# Tuning a minibinder for a Tumebacillus avium protein

The target is the MurNAc-LAA domain-containing protein of Tumebacillus avium.

Target sequence: MRAVPLVVIDPGHGGRDPGAVANGFQEKNLVLQTSLLLRDALQRCGFRVIMTRTTDTLPDPNGTIGQDLAYRARLANDAKADLFISWHTDAASTAAVNGVAIWIHPSTREGRTQQWASRIVNAIAAATGQNNRGVYYGDFQVLRDTAMDAVLVESGFITNAAEASRMATRDYQIAAAEGAARGYALFLTCHITHRPARPRSRGRLRRQRRPHRRIRRPVRKSCRPGRKSRSAK

Starting minibinder: MPLSPEDLARFDAAFERYVELKQRMAERGEAVSADDPELREIVEAIAAIAPDEARDFLNGRYDQGDVFRLLDSVRGYRRRAR

A model of the two together, with the target as the first chain:
């Protein structure tokens, strides 16, 4: 049994695939921003982390989308990760639909992956205050083709204007990431002989003025949908 | 049940067309409308391969999140039973 799990974080979409688009946002950008904070939160708890992408690109930029999904799963399998967590935003035709959900493969229903998914979605919802939609089952390629416990987070509905605006804020992204990390760390503390260090909480931020915030970082401009060329394949 | 290689190729082509549609709308700062005629053509092409998944899309009032999950499932060579 390992003392320190390896987590693969999979920010959905990227590059020529914007993901869902609504309310002035593209899913690929929101999920990358939150996933980078999730990496930081997991690392502060002592976990090892690999990400399928850390920039606005598809992890396998020269293949079809199906080949890219296979690459994401293969990266986790080759690394022998203990958890694969894919991060997404959802979309609906009805703008009022909202909330956070986690999807797992149907074959993992009623097992350990179900327990992890429940703890993680509950912790995200508690940290963000979102409607908790619970755990769903889907035969998605990244859930099917990964060899370890795997979850896909639908962090909220980009088609809900209020929820989309919240998902784009740093405060939400930190809360969702720390919630997810806490949900996973709590699950593993039953199997680890030492406790991971707690992530630094918001209470400490109050004591530490944020004067250095302004150091901005460009972020996002992410702007490039680099798909000017046709991407037919 | 796995899709045949021919059906998988047709699904992949439809899904790439959907990604291109999303990219074009994203360049305009817009979502794909549930009433978009090109989206309807894409869903119809998928219905020829995975009718249950396409029917769920049409009956769910074009819940775009559900379509993404269903389309991704079809690429895994299984048609999802509801």

All structures and binding effects here, however plausible, are computed rather than measured.

## Helix 1 and the flanks of helix 4

Problem 1. In the binder, E20 on helix 1 has no steady target contact, while Q64 on helix 4 rests against target A91. Does E20I+Q64L leave binding intact?

Solution. No, it severely impairs predicted binding, and the variant cannot be placed reliably on the target. Losing the polar Q64 may matter, but the two changes are not tested separately. The starting sequence remains the working design.

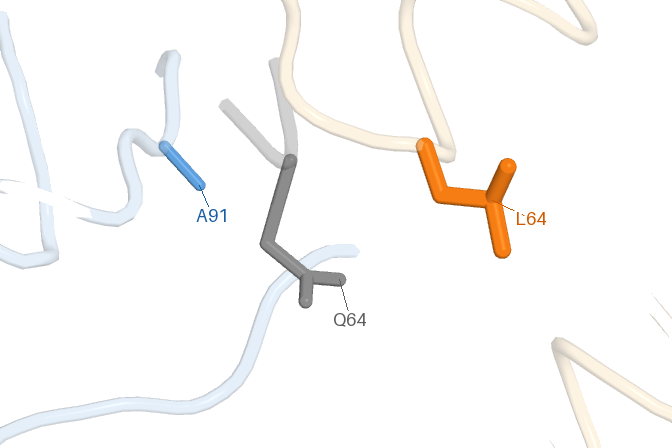
Q64L near target A91, with the variant laid onto the earlier pose, the old side chain gray, the new one orange and target residues blue. Throughout, dashed lines are the polar contacts of just the one model drawn; some don't hold up in repeat predictions, and the text doesn't count them.

Problem 2. Binder Q23, on helix 1, grazes target R16 and P18, and binder L70, on helix 4, has no regular partner. Does Q23D+L70W bring about stronger binding than the working design's?

Solution. No, modelled binding weakens sharply, and no dependable complex emerges. The sparse original contacts do not explain so large a loss.

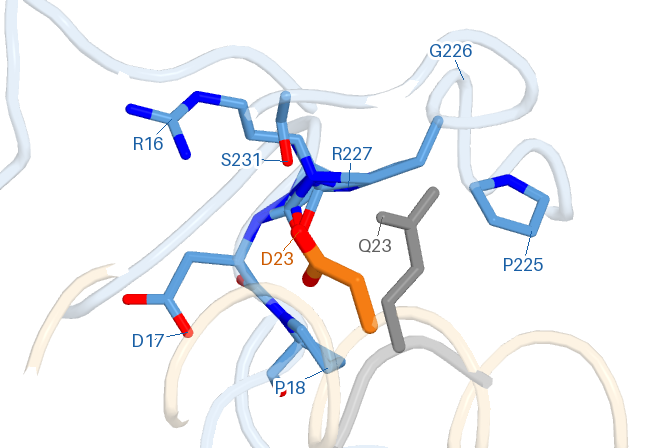
Q23D overlaid on the earlier pose, near target R16, D17 and P18.

Problem 3. Binder E16, on helix 1, forms a salt bridge with target R16 and a hydrogen bond to the backbone of target I65. Binder G65, on helix 4, bonds backbone to backbone with target A91. Is E16A+G65A an improvement or a regression?

Solution. A large predicted regression, with no trustworthy placement. An alanine side chain can supply neither of glutamate's polar interactions, which is a plausible cause, though G65A may contribute.

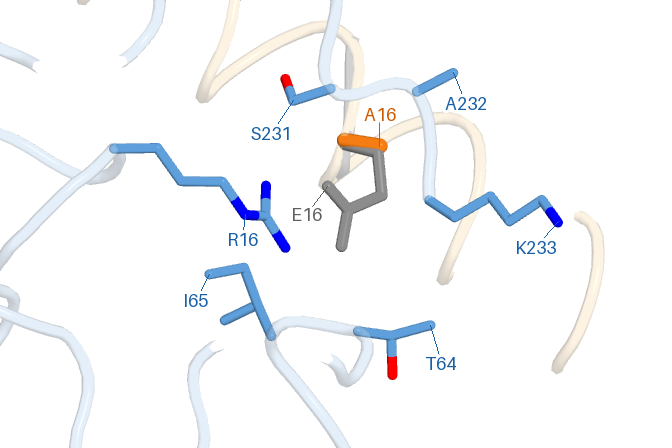
E16A overlaid on the earlier pose, beside target R16, T64 and I65.

Problem 4. Binder A26, on helix 1, nestles against target P18, V21 and Q26. Binder R75, on helix 4, lightly brushes target I65, G66, L69, Q141 and R144. Does A26M+R75Q help or hurt?

Solution. It hurts predicted binding badly and leaves the binder's position uncertain. Methionine may be too large for the space alanine fills, although the loss of arginine's charge could also matter.

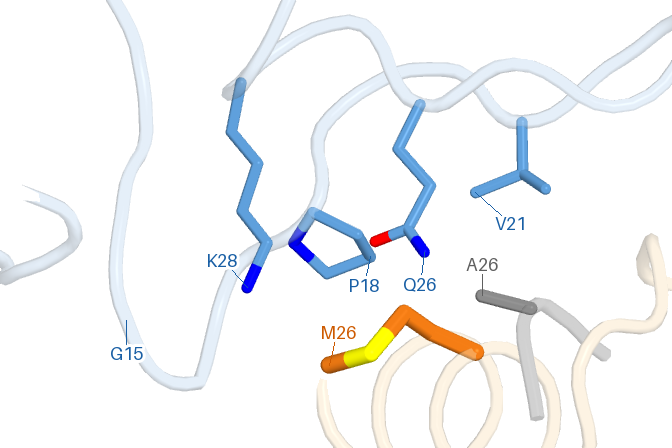
A26M among target P18, V21 and Q26.

Problem 5. Binder E16 holds target R16 and the I65 backbone, while binder D63, in the loop before helix 4, leans on target A92. Does E16D+D63T improve on the working design?

Solution. No, computed binding declines, and the complex is poorly defined. Aspartate keeps the negative charge but is one carbon shorter, so reach may count as well as charge. The share due to D63T is unknown.

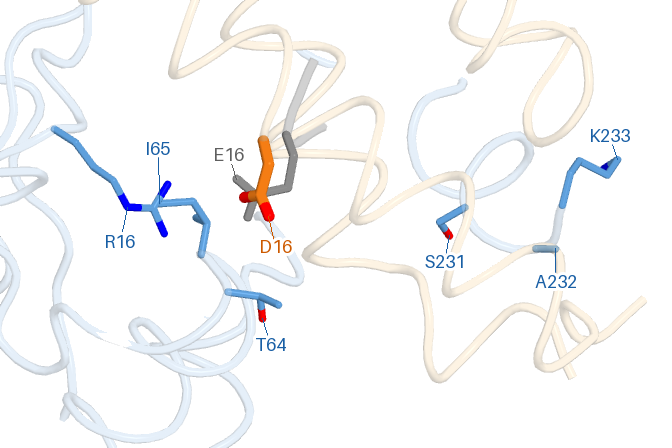
E16D beside target R16, T64 and I65.

## Around the target's H13–V21 loop

Problem 6. On binder helix 4, F68 lies against target A20, and L71 makes no lasting contact. How does F68Y+L71H compare with the working design?

Solution. It is predicted to outperform it, and both changes are carried forward. Y68 sits against target H13, D17 and G19 and hydrogen-bonds to D17, while H71 meets target I65. Tyrosine's hydroxyl probably suits this polar loop, though neither change is tested alone.

The binder also shifts. Its K22 trades a salt bridge with target D17 for a hydrogen bond to the G19 backbone, and its Q64 now touches target A20 and bonds to the V21 backbone. Binder G65 loses its bond to target A91.

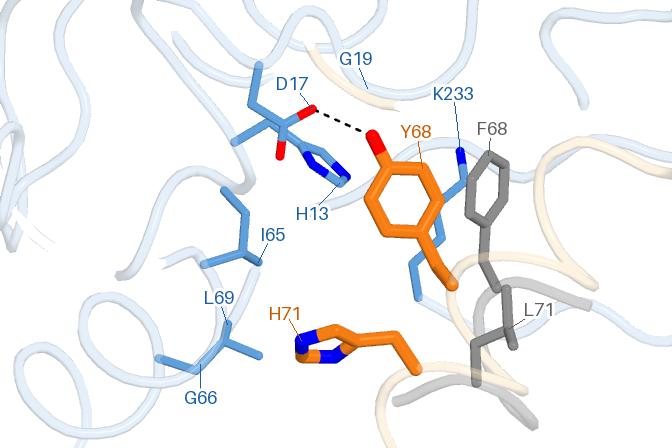
F68Y+L71H with target H13, D17, G19 and I65.

Problem 7. Binder F15, on helix 1, presses on target I65, and binder Q64 engages target A20 and V21. Does F15Y+Q64V leave binding intact?

Solution. No, it impairs predicted binding. Y15 still meets target I65, but V64 has no steady partner. In the shifted complex, binder K22 regains its salt bridge, while binder Y68 loses its hold on target D17 and G19. Valine cannot make a side-chain hydrogen bond, and the one from Q64 may help keep helix 4 aligned.

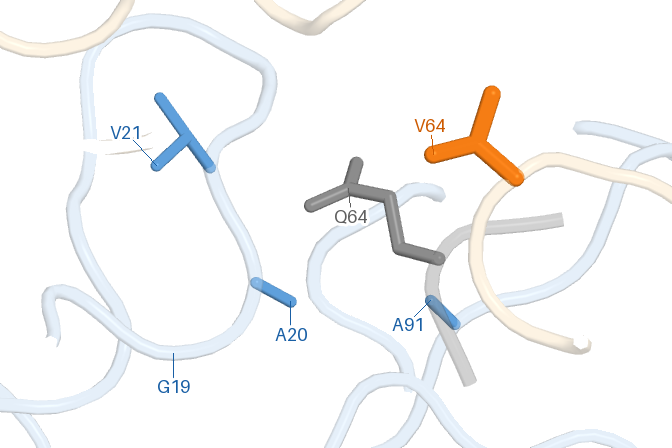
Q64V near target G19, A20, V21 and A91.

Problem 8. Binder E16 links to target R16 and I65, and binder G65 now only skims target A91. Does E16L+G65M bring about stronger binding?

Solution. No, modelled binding is far weaker, with no reliable arrangement of the chains. Leucine cannot form the salt bridge, and methionine may crowd the target near A91. Either could account for the loss.

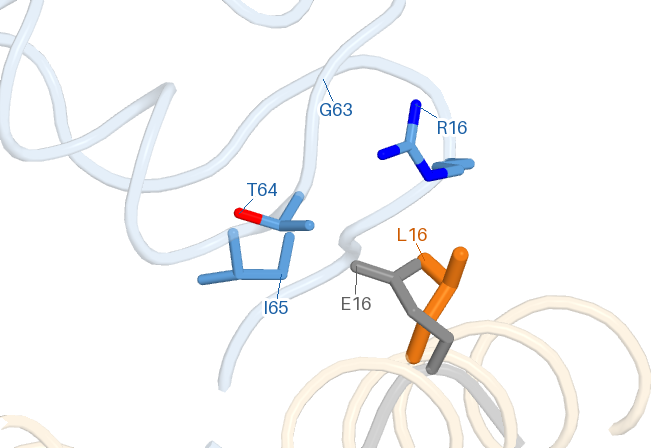
E16L beside target R16, T64 and I65.

## Helix 4 and the loop leading into it

Problem 9. Binder D63 touches target A92 and hydrogen-bonds to the backbone of target S93. Binder S73, on helix 4, has no steady partner. Is D63S+S73H an improvement or a regression?

Solution. A predicted improvement, and both changes join the working design. S63 stays against target A92, and H73 just reaches target D139. Binder V19 loses touch with target I65, as does binder A26 with target P18. These contacts do not readily explain the gain, though removing a negative charge near the loop bearing target D90 may help.

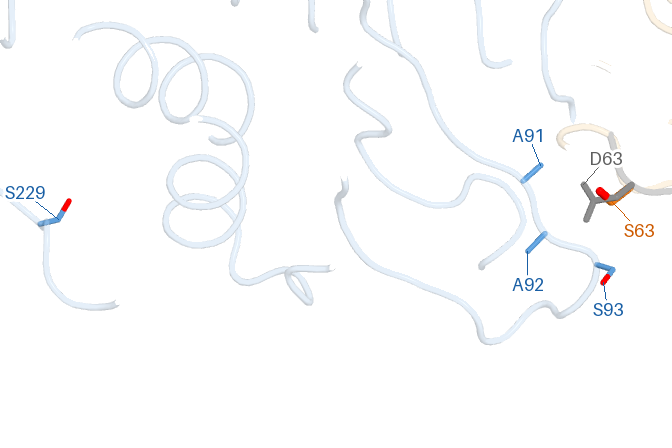
D63S beside target A91, A92 and S93.

Problem 10. Binder E16 retains its bonds to target R16 and I65. Binder R75 now rests on target G66 and hydrogen-bonds to target Q141. Does E16M+R75E help or hurt?

Solution. It hurts greatly in the prediction, and the binder finds no convincing position. Methionine lacks glutamate's charge, and glutamate cannot donate hydrogen bonds as arginine does, so both helices may lose an attachment.

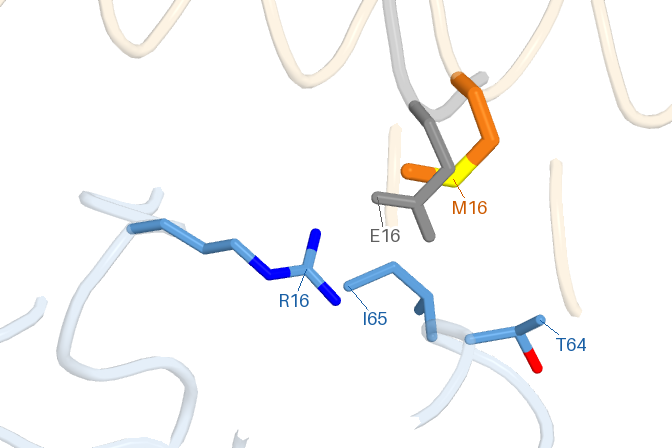
E16M with target R16, T64 and I65.

Problem 11. Binder L39, on helix 2, has no consistent target contact, and binder G65 makes only glancing contact with target A91. Does L39A+G65S improve binding?

Solution. Yes, computed binding improves, and both changes are kept. S65 fits against target A91 and hydrogen-bonds to its backbone and to target D90. Binder S63 also reaches target A91, and binder A26 recovers target P18. A39 still has no partner, so the small, polar serine offers the likelier explanation, although an indirect effect of L39A cannot be excluded.

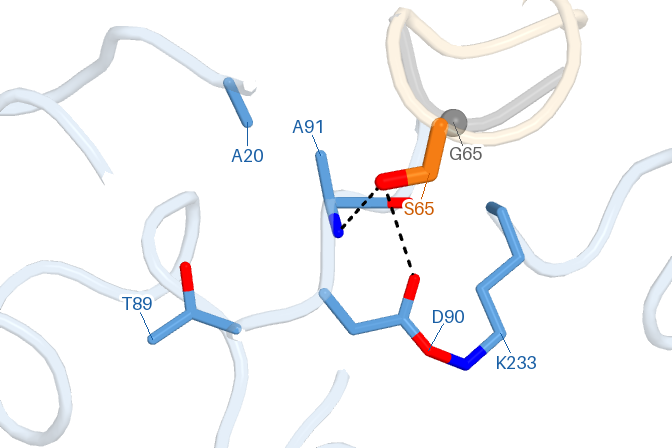
G65S among target A20, T89, D90 and A91.

## The contact face of helix 1

Problem 12. Binder F15 covers target I65, while binder K22 lies along target P18 and bonds to the G19 backbone. How does F15D+K22R compare with the working design?

Solution. It is expected to underperform by a wide margin, and its placement is unresolved. Aspartate would put a charge against a hydrophobic isoleucine, and arginine's broader tip may not fit where lysine's does.

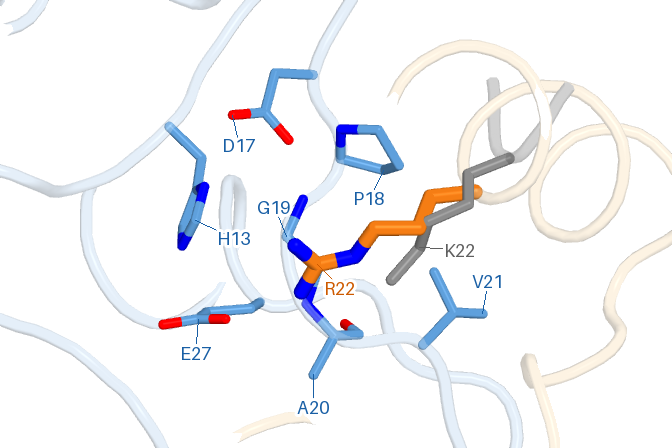
K22R near target D17, P18, G19 and A20.

Problem 13. Binder E16 touches target T64 as well as bonding to R16 and I65. Binder R79, on helix 4, forms a salt bridge with target D145 but lies near the positive target R144. Does E16M+R79V leave binding intact?

Solution. No, predicted binding suffers heavily, and no dependable complex forms. Any relief from repulsion by target R144 seems outweighed by removing side chains that form salt bridges.

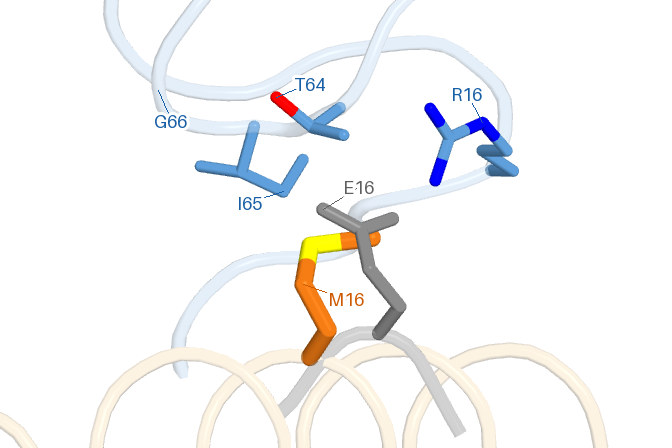
E16M near target R16, T64, I65 and G66.

## Polar contacts along helix 4

Problem 14. Binder loop residue R61 brushes target S93, while binder Q64 touches target A20 and bonds to the V21 backbone. Does R61Y+Q64V bring about stronger binding?

Solution. No, modelled binding weakens greatly. Neither new side chain keeps a target contact, and the binder shifts. Its S63 leaves target A92, and its S65 loses the bonds to target D90 and A91. As in round 7, Q64V accompanies a shift and the loss of neighbouring bonds, which suggests that glutamine helps position helix 4.

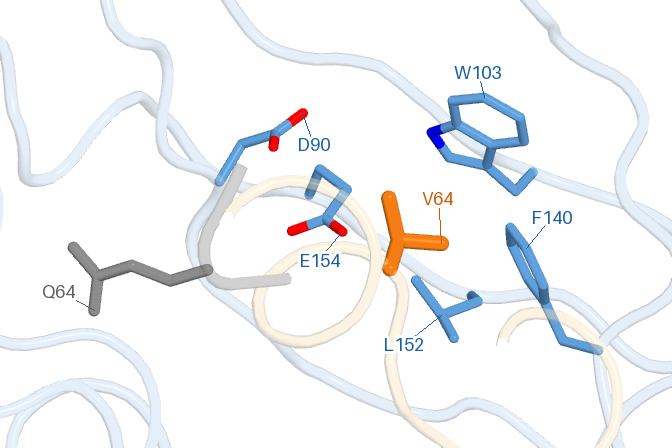
Q64V with the old binder laid onto the new pose, showing target D90, W103, F140, L152 and E154.

Problem 15. Binder E53, on helix 3, has no regular partner. Binder R69, on helix 4, forms salt bridges with target D90 and E154 and lies against target F140. Is E53K+R69A an improvement or a regression?

Solution. A large predicted regression. K53 makes no steady contact, A69 only grazes target F140, and binder D72 no longer sits against target Q141. Binder R79 also moves away from target R144. The likeliest cause is the loss of a long, positive side chain that pairs with the target's acids.

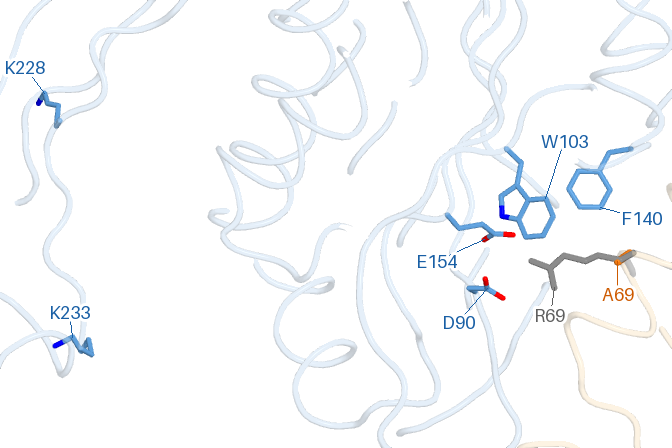
R69A among target D90, W103, F140 and E154.

Problem 16. Binder E16 engages target R16, T64 and I65, and binder H73 now hydrogen-bonds to target D139. Does E16V+H73R help or hurt?

Solution. It hurts computed binding severely, leaving no reliable placement. Arginine could in principle pair with target D139, whereas valine has no way to mimic glutamate, so E16V is the stronger suspect.

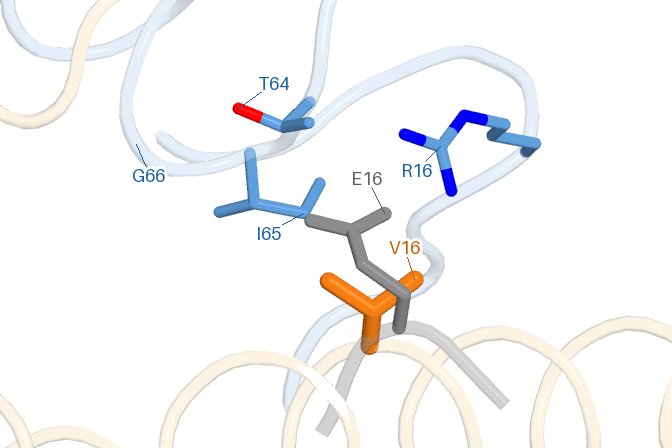
E16V overlaid on the earlier pose, near target R16, T64, I65 and G66.

## The whole interface

The best design comes from round 11 and carries L39A+D63S+G65S+F68Y+L71H+S73H. Its predicted binding is far better than the starting design's, and its interface is modelled with confidence.

Final sequence: MPLSPEDLARFDAAFERYVELKQRMAERGEAVSADDPEAREIVEAIAAIAPDEARDFLNGRYSQSDVYRLHDHVRGYRRRAR

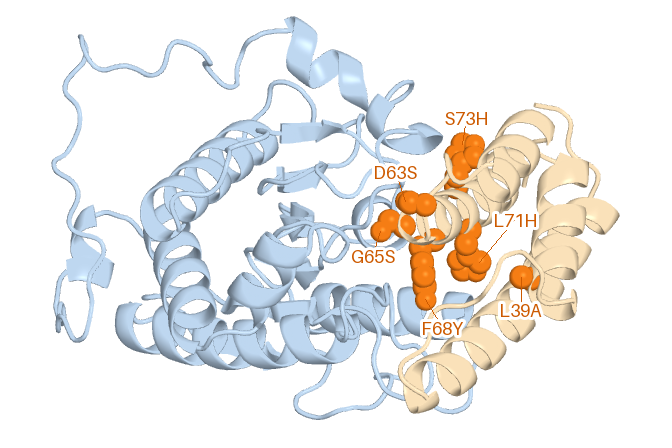
The final complex, with the target pale blue, the binder pale orange and side chains that differ from the start as orange spheres.

On binder helix 1, the predictions favor glutamate at 16, reaching target R16 and the I65 backbone. Every variant replacing it fares worse, even with aspartate, although each carries a second change. With the same caveat, they favor a hydrophobic ring at 15 against target I65, lysine at 22 along target P18, and a small side chain at 26.

Around binder helix 4, they favor small polar serines at 63 and 65 beside target D90–A92, glutamine at 64 for the target V21 backbone, tyrosine at 68 for target D17, and arginine at 69 for target D90 and E154. Histidines at 71 and 73 meet target I65 and D139, while arginines at 75 and 79 reach target Q141 and D145.

The predictions disfavor replacing these polar contacts with nonpolar side chains, placing an acid at binder position 15, or adding bulk at 26. Overall, they favor keeping the salt bridges to target R16, D90 and E154 while adding hydrogen bonds to the target's loops through modest changes in side-chain size.